The target is a bacterial DUF3253 domain-containing protein: MSDAAIREAILAAAVARGADKSLCPSEVARALAPEDWRPLMGRVRREAIALAREGRIEVLRKGRPVDPGAEIRGVIRLRIRP

The starting antibody Fv, numbered sequentially along each chain, is: VH: EVKLHQSGAELVNPGASVKISCKAPGYTLVKQYVEWVKQRPGHGLEWIGEILPGLGKTNYNEKFKDKATFTADTSSNTAYMQLSSLTSDDSAVYYCAKTTLLYWGQGTTVTVSS VL: DIELTQSPSSMYASLGERVTITCKASQDIKNYLNWFQQKPGKSPKTLIYHTSNLLDGVPSRFSGSGSGQDYSLIISSLEFEDMGIYYCLQSSPGRFTFGGGTKLELK

A model of the two together, with the target as the first chain:
């Protein structure tokens, strides 16, 4: 599983969900490896934050976008940037 | 391995337009950013802009906003860049790329005749 | 626009040599910096994204570092296949700019 494939999957999931809704990073991991998705969670989180730093998506905490350049702790959700 | 396939080389007259295609067999481009880059000898690489076809979003480098137009055809999974009002300064190799410039097409050489 | 200045513009190096190429940004780009390699007659190939993350399939002799305005690409031991032109790119939201390139030639 390449980092590029993970990035593509994050974008595809965010686009499919639409700009009005968010998704959990586990939805991406489960799409990539349905039977063994938990080991991907760290990589999915890292690549999602990278995409947010590039202005491609938003990382959300408790429903609010956060600065992707800052340290992000805790549960996040993802949303395609309008 | 994902490869972007671009249309072939173009020899065009000044003042004409050209349309370059970019396709990724086996992958959908509609849910990915497609980026466009210009390379002239001695001028390095220049980012022209990008399109996210699934949301109809475009973002152009100000330098190219009156030169380039991005479109996509979801039924053929193909992104396009049209260059208009061609001059000799537009003679270059043009690349498409995706996933924030992680995968690149083979390039399309455009030559504007004198 | 954010300007990127690469140094050197060209260089010669021997096989096995440690090579360092630098990229200086006109403002803090908060680690949004990528590195690309372009071999003669080929399209660019991504090596590193976001300062230090090696793309899959890129040899471990490549590394990246930096912060703020100052970034470096390092080849720990130069190989024959590393000849080409290296570019940095800043990928701040909505605007991508490339450095002018560094041509790396083998002695």
């Amino acid at each position: 599983m390449s980092d590029a494939a993970i990035r593509e999957a994050i974008l595809a999931a965010a686009v499919a969900r639409g700009a009005d809704k968010s998704l959990c990073p586990s939805e991406v991991a489960r799409a990539l490896a349905p039977e063994d998705w938990r080991p991907l969670m760290g990589r999915v989180r890292r690549e999602a934050i990278a995409l947010a730093r590039e202005g491609r998506i938003e990382v959300l905490r408790k429903g609010r976008p956060v600065d992707p350049g800052a340290e992000i702790r805790g549960v996040i959700r993802l949303r395609i940037r309008p | 391995e994902v490869k972007l396939h671009q249309s072939g080389a173009e020899l065009v007259n000044p003042g004409a337009s050209v349309k370059i295609s970019c396709k990724a067999p086996g992958y959908t481009l509609v849910k990915q950013y497609v980026e466009w880059v210009k390379q002239r000898p001695g001028h390095g690489l220049e980012w022209i802009g990008e399109i996210l076809p699934g949301l109809g979003k475009t973002n152009y480098n100000e330098k190219f906003k009156d030169k380039a137009t991005f479109t996509a055809d979801t039924s053929s999974n193909t992104a396009y860049m049209q260059l208009s009002s061609l001059t000799s300064d537009d003679s270059a190799v043009y690349y498409c790329a995706k996933t924030t410039l992680l995968y690149w097409g083979q390039g399309t050489t455009v030559t504007v005749s004198s | 626009d954010i300007e990127l200045t690469q140094s050197p513009s060209s260089m010669y190096a021997s096989l096995g040599e440690r090579v360092t190429i630098t990229c200086k940004a006109s403002q803090d780009i908060k680690n949004y910096l990528n590195w690309f390699q372009q071999k003669p007659g080929k399209s660019p190939k991504t090596l590193i994204y976001h300062t230090s993350n090696l793309l899959d399939g890129v040899p471990s002799r490549f590394s990246g570092s930096g912060s703020g305005q100052d970034y470096s690409l390092i080849i720990s031991s130069l190989e024959f296949e590393d000849m080409g032109i290296y570019y940095c790119l800043q990928s701040s939201p909505g605007r991508f700019t490339f450095g002018g390139g560094t041509k790396l030639e083998l002695k």

All structures and binding effects here are computed, and would need experiments to confirm them.

What does heavy-chain L55K/T100V do to the starting design?

Predicted affinity decreases sharply, so the starting design remains the reference. There, heavy-chain L55 rests against target I80, and heavy-chain T100 hydrogen-bonds to target R7, E54 and R56. The mutant has no reliable binding pose. Valine lacks threonine's hydroxyl, and lysine brings charge to a nonpolar contact, so either mutation could be responsible.

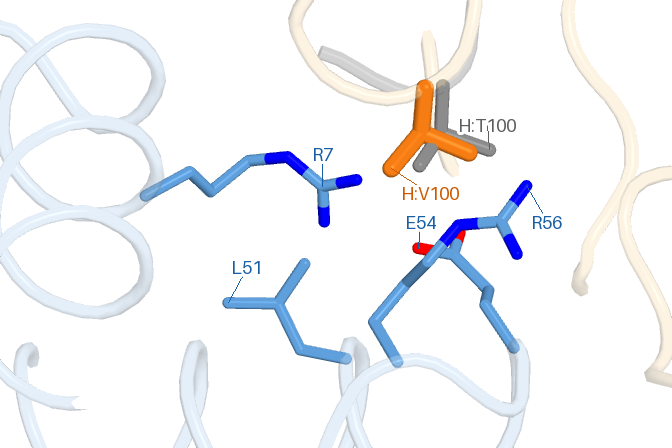
Heavy-chain T100V is shown with target R7, L51, E54 and R56, with the old side chain gray, the new one orange and target residues blue. In every panel, a dashed line is a polar contact in that particular model; the text goes by what most predictions agree on, which may be fewer bonds.

How does light-chain Y49G/S91E fare?

It is predicted to be strongly deleterious and is dropped. Light-chain Y49, a framework residue, grazes target D3, R7 and E47, while light-chain S91 just reaches target E54. The mutant cannot be placed with confidence. Losing the ring may leave a gap, and the new glutamate may repel target E54.

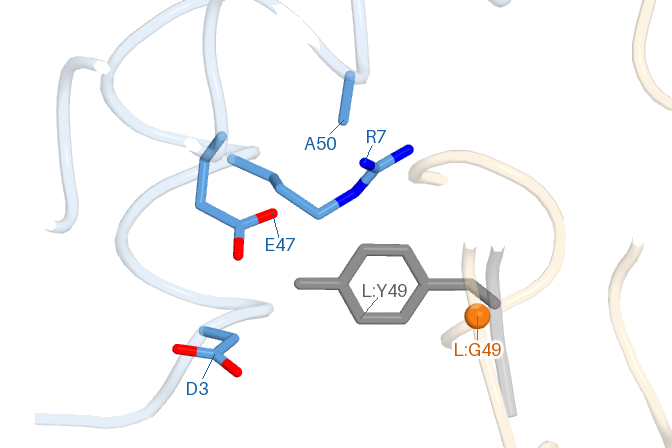
Light-chain Y49G is overlaid on the reference pose near target D3, R7, E47 and A50.

What follows from light-chain D56Y alone?

A large decrease in predicted affinity follows, and the aspartate stays. This CDR-L2 residue lies against target S2, and with tyrosine no dependable complex emerges. A bulky ring may fit poorly beside the target's N-terminus.

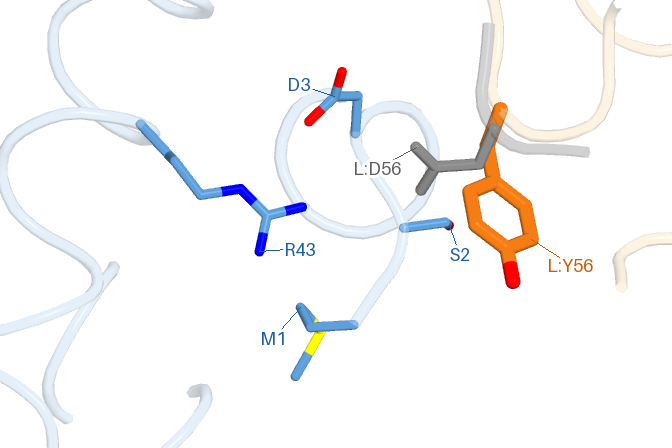
Light-chain D56Y appears with target M1, S2, D3 and R43.

What is the effect of light-chain N53R?

It is predicted to be beneficial, and this mutant becomes the reference. The CDR-L2 asparagine has no consistent partner, whereas the longer arginine packs against target R46 despite their shared charge. Packing also appears between heavy-chain Y33 and target L11, light-chain Y32 and target A50, and light-chain Y49 and target D3, although light-chain Y32 loses its hydrogen bond to the target R53 backbone. Added packing and nearby target acids plausibly offset the repulsion.

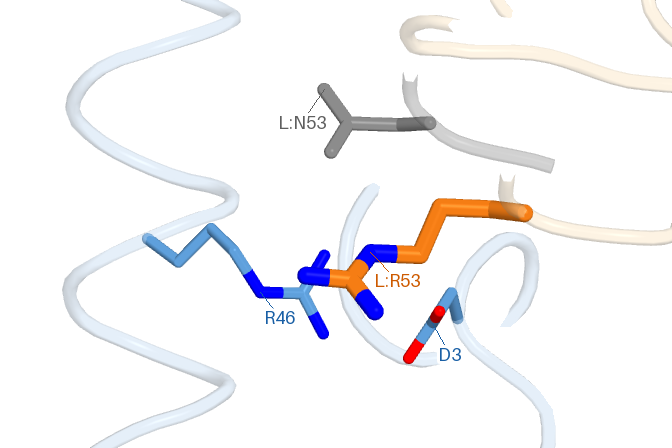
Light-chain N53R is drawn beside target D3 and R46.

How does heavy-chain L55K/K57R compare with this reference?

Predicted affinity is far lower, and neither mutation is kept. In the reference, CDR-H2 residues L55 and K57 touch target I80 and P82 respectively, with K57 close to the positive target R81. The mutant's pose is uncertain. Extra positive charge or lost nonpolar packing could explain the result.

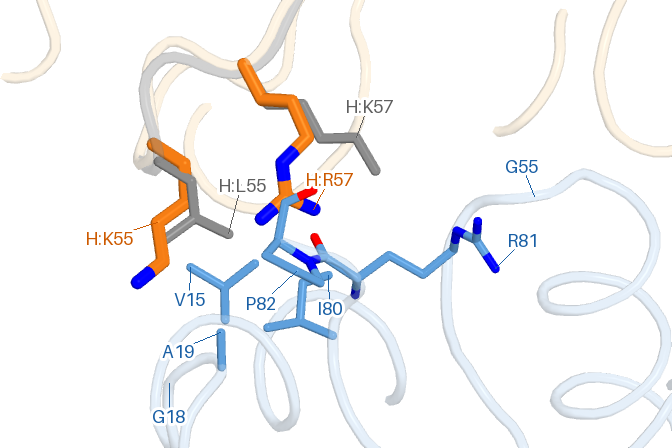
Heavy-chain L55K/K57R is overlaid on the reference pose near target V15, I80, R81 and P82.

What happens with heavy-chain K31L/Y33F?

The pair is predicted to be deleterious, leaving the reference unchanged. In CDR-H1, L31 covers target A12 and V15 as lysine does, while F33 keeps tyrosine's contact with target R56 but loses target L11. Hydrogen bonds from heavy-chain T100 to target R7 and from light-chain Y49 to target D3 also disappear. The missing hydroxyl may alter how the antibody sits, though it is not tested alone.

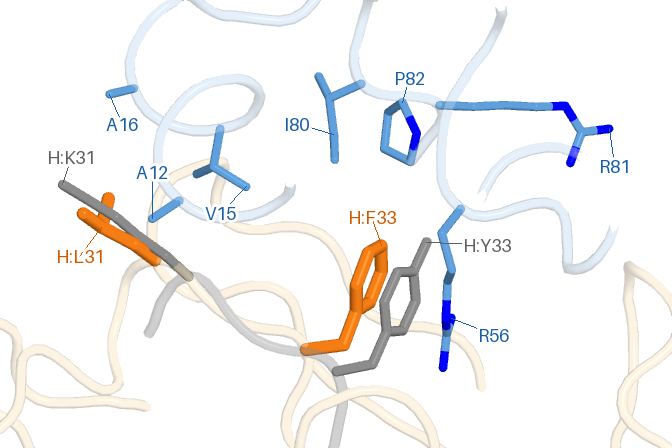
Heavy-chain K31L/Y33F is shown with target residues including A12, V15 and R56.

And heavy-chain K31L with light-chain S91L?

Predicted affinity increases, and both mutations enter the reference. Heavy-chain L31 again preserves the contacts with target A12 and V15, a nonpolar patch suited to leucine. In CDR-L3, S91 only brushes target R53 and E54, whereas L91 packs against E54. Light-chain D56 also gains contact with target S2. Better filling of space may help, but neither leucine can be credited separately.

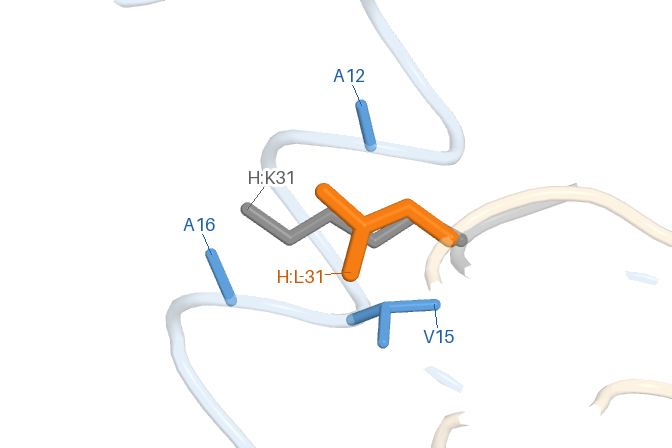
Heavy-chain K31L appears beside target A12, V15 and A16.

What comes of heavy-chain Q32M with light-chain K30T?

This mutant decreases predicted affinity and is set aside. Heavy-chain Q32 packs against target E8 and hydrogen-bonds to its backbone, while methionine merely skims target L11. Light-chain T30 gains a hydrogen bond to target R53, which lysine only grazes. That gain apparently cannot make up for losing the glutamine amide.

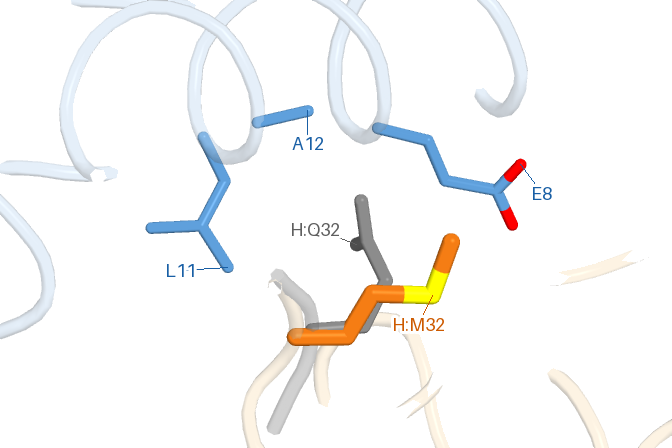
Heavy-chain Q32M is drawn with target E8, L11 and A12.

How does the design respond to light-chain Y49F/R53S?

Its predicted affinity decreases greatly, so the reference stands. In this reference, light-chain Y49 hydrogen-bonds to target D3 and E47, and light-chain R53 forms salt bridges with the same two acids. The mutant yields no trustworthy pose. Removing both the hydroxyl and the positive charge probably leaves this acidic patch without partners.

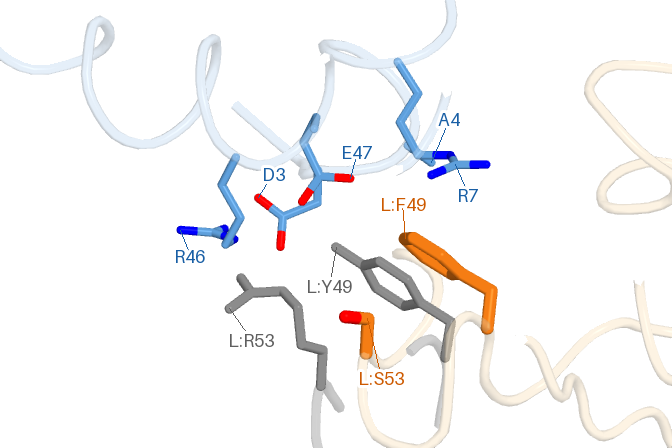
Light-chain Y49F/R53S is shown with target D3, A4, R7, R46 and E47.

What does light-chain L91E do by itself?

It is predicted to be highly deleterious, and leucine is retained. Light-chain L91 lies against target E54, while the glutamate mutant has no well-defined binding mode. Repulsion between neighboring carboxylates is a likely cause, which also fits the earlier mutant containing light-chain S91E.

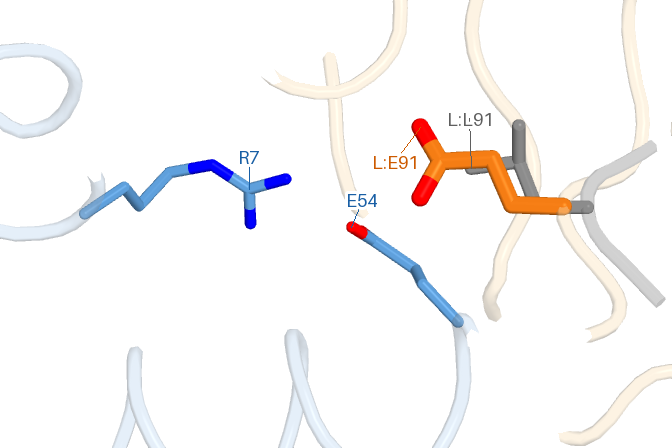
Light-chain L91E is overlaid on the reference pose beside target R7 and E54.

Where does heavy-chain Y33N with light-chain L91M lead?

It leads to much lower predicted affinity and is discarded. Light-chain M91 keeps leucine's contact with target E54, but heavy-chain N33 scarcely reaches target R56, where tyrosine packs against both target L11 and R56. Despite some new contacts elsewhere, heavy-chain L31 loses target A12 and V15, and heavy-chain L52 also loses V15. These changes suggest, without proving, that the missing ring matters most.

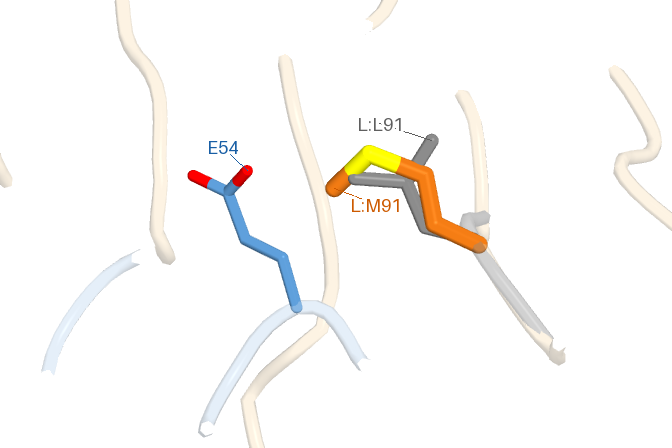
Light-chain L91M appears with target E54, with the reference overlaid on the mutant's pose.

How does light-chain Y32M/P93V turn out?

The pair is predicted to be beneficial and gives the new reference. In CDR-L1, M32 packs against target R53 and E54, where tyrosine meets target A50 and R53. In CDR-L3, V93 gives up proline's contacts with target R53, E54 and G55. Backbone hydrogen bonds form from heavy-chain T99 to target R7 and from light-chain K30 to target R53, while heavy-chain T100 loses its bond to R7. Light-chain H50 gains packing against target E54 as light-chain L91 loses it. The benefit may come from this broader resettling, with each mutation's share unknown.

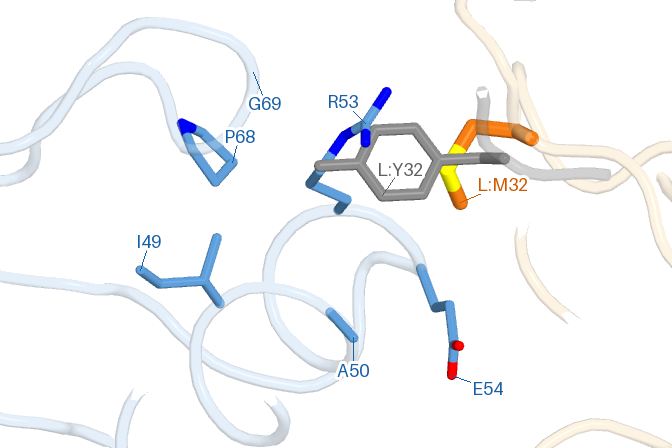
Light-chain Y32M is drawn with target residues including A50, R53 and E54.

What about heavy-chain K57R with light-chain S92G?

Predicted affinity decreases steeply, and the reference is kept. Heavy-chain K57 hydrogen-bonds to the backbone of target R81 and P82 and rests against P82, whereas arginine retains only the R81 bond. Light-chain position 92 has no lasting contact either way. Arginine may fit the target's C-terminus less well, and glycine may loosen CDR-L3, but the contacts hardly explain so large an effect.

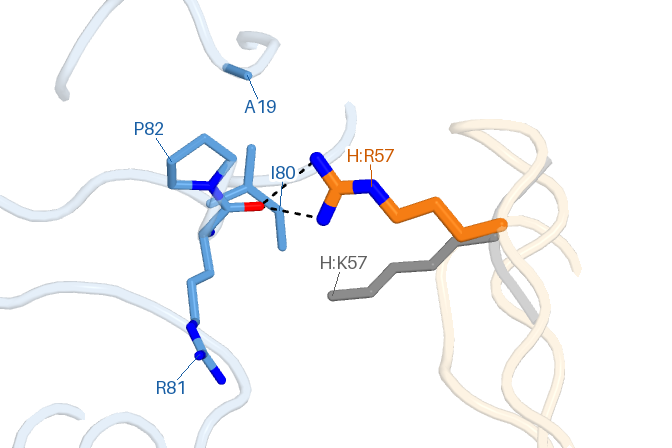
Heavy-chain K57R is shown near target A19, I80, R81 and P82.

What results from light-chain K30T/V93P?

The combination is predicted to be deleterious and is not adopted. The backbone hydrogen bond from light-chain K30 to target R53 is lost, and T30 only brushes target D67. The restored light-chain P93 grazes target E58, whereas valine has no steady partner. The antibody takes a different pose, so the cause is hard to assign.

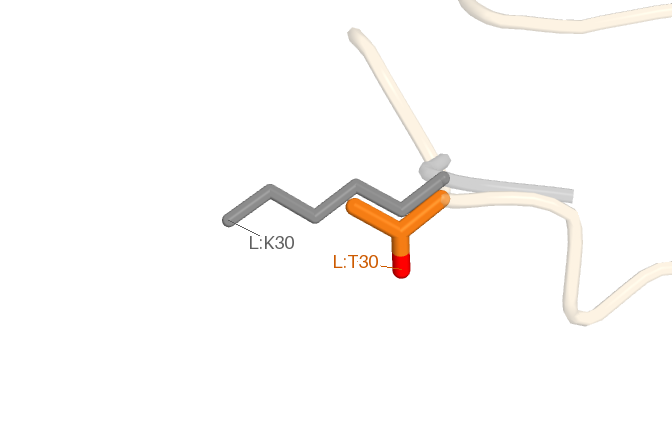
Light-chain K30T is shown with the reference overlaid on the mutant's pose and no target residue close enough to draw.

How does heavy-chain L31I/G54N perform?

Predicted affinity decreases markedly, and both mutations are dropped. Heavy-chain I31 keeps target A12 but loses V15, which heavy-chain N54 now touches from a previously unengaged CDR-H2 position. Heavy-chain Q32 and K57 lose their hydrogen bonds to the backbone of target E8 and R81 respectively. Isoleucine's branching or the loss of a flexible glycine may distort these loops.

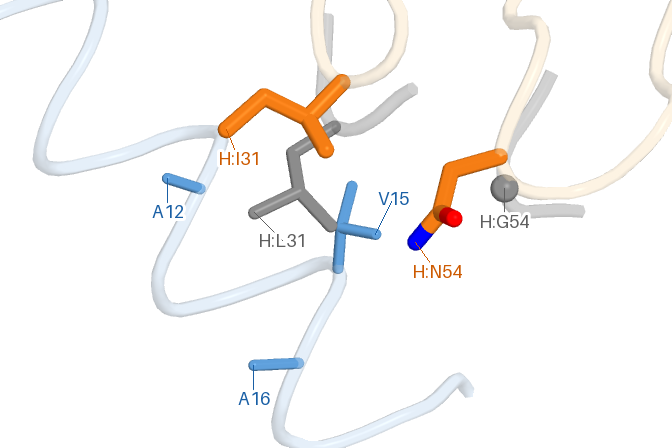
Heavy-chain L31I/G54N appears with target A12, V15 and A16.

What does heavy-chain Q32M do alongside light-chain K30F?

Together they are predicted to be strongly deleterious, so the reference holds. Light-chain F30 preserves the backbone hydrogen bond to target R53, but heavy-chain M32 again loses glutamine's hold on target E8 and only skims L11. Heavy-chain T99 and L102 also disengage from target R7, although heavy-chain T100 regains its bond there. Both Q32M mutants point to a role for the amide, though neither isolates it.

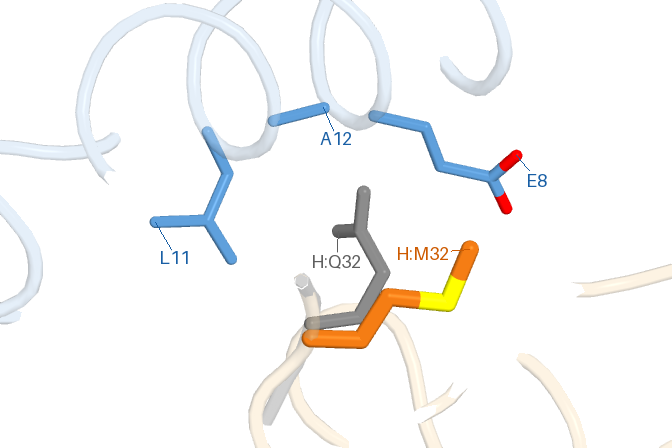
Heavy-chain Q32M is shown beside target E8, L11 and A12.

The best design overall carries heavy-chain K31L and light-chain Y32M/N53R/S91L/P93V. Its predicted affinity is far higher than that of the starting design, and its interface is modelled with confidence.

Its sequence is: VH: EVKLHQSGAELVNPGASVKISCKAPGYTLVLQYVEWVKQRPGHGLEWIGEILPGLGKTNYNEKFKDKATFTADTSSNTAYMQLSSLTSDDSAVYYCAKTTLLYWGQGTTVTVSS VL: DIELTQSPSSMYASLGERVTITCKASQDIKNMLNWFQQKPGKSPKTLIYHTSRLLDGVPSRFSGSGSGQDYSLIISSLEFEDMGIYYCLQLSVGRFTFGGGTKLELK

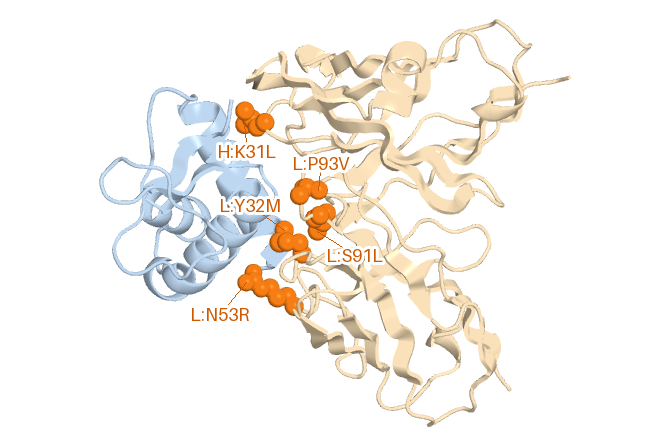
The whole final complex is shown with the target pale blue, the antibody pale orange and side chains that differ from the start as orange spheres.

Against this target, the predictions favor a polar heavy-chain core: acidic E35 and E50 plus aromatic Y33 for target R56; the Q32 amide, basic K98 and T99 for target E8; and the T100 hydroxyl for target E54 and R56. Around it, heavy-chain leucines 31, 52 and 55 cover target A12, V15 and I80, and heavy-chain K57 bonds to the target's C-terminal backbone.

In the light chain, they favor the Y49 hydroxyl and a long, basic R53 near target D3 and E47, a small, polar D56 at the target's N-terminus, and M32, H50 and nonpolar L91 around target E54. Light-chain N53R is the only mutation with a predicted benefit on its own.

The predictions most directly disfavor glutamate at light-chain 91 and tyrosine at light-chain 56. Paired mutations also argue against removing the core's hydrogen-bonding groups, replacing heavy-chain Y33 or light-chain Y49, and putting lysine at heavy-chain 55 or arginine at heavy-chain 57.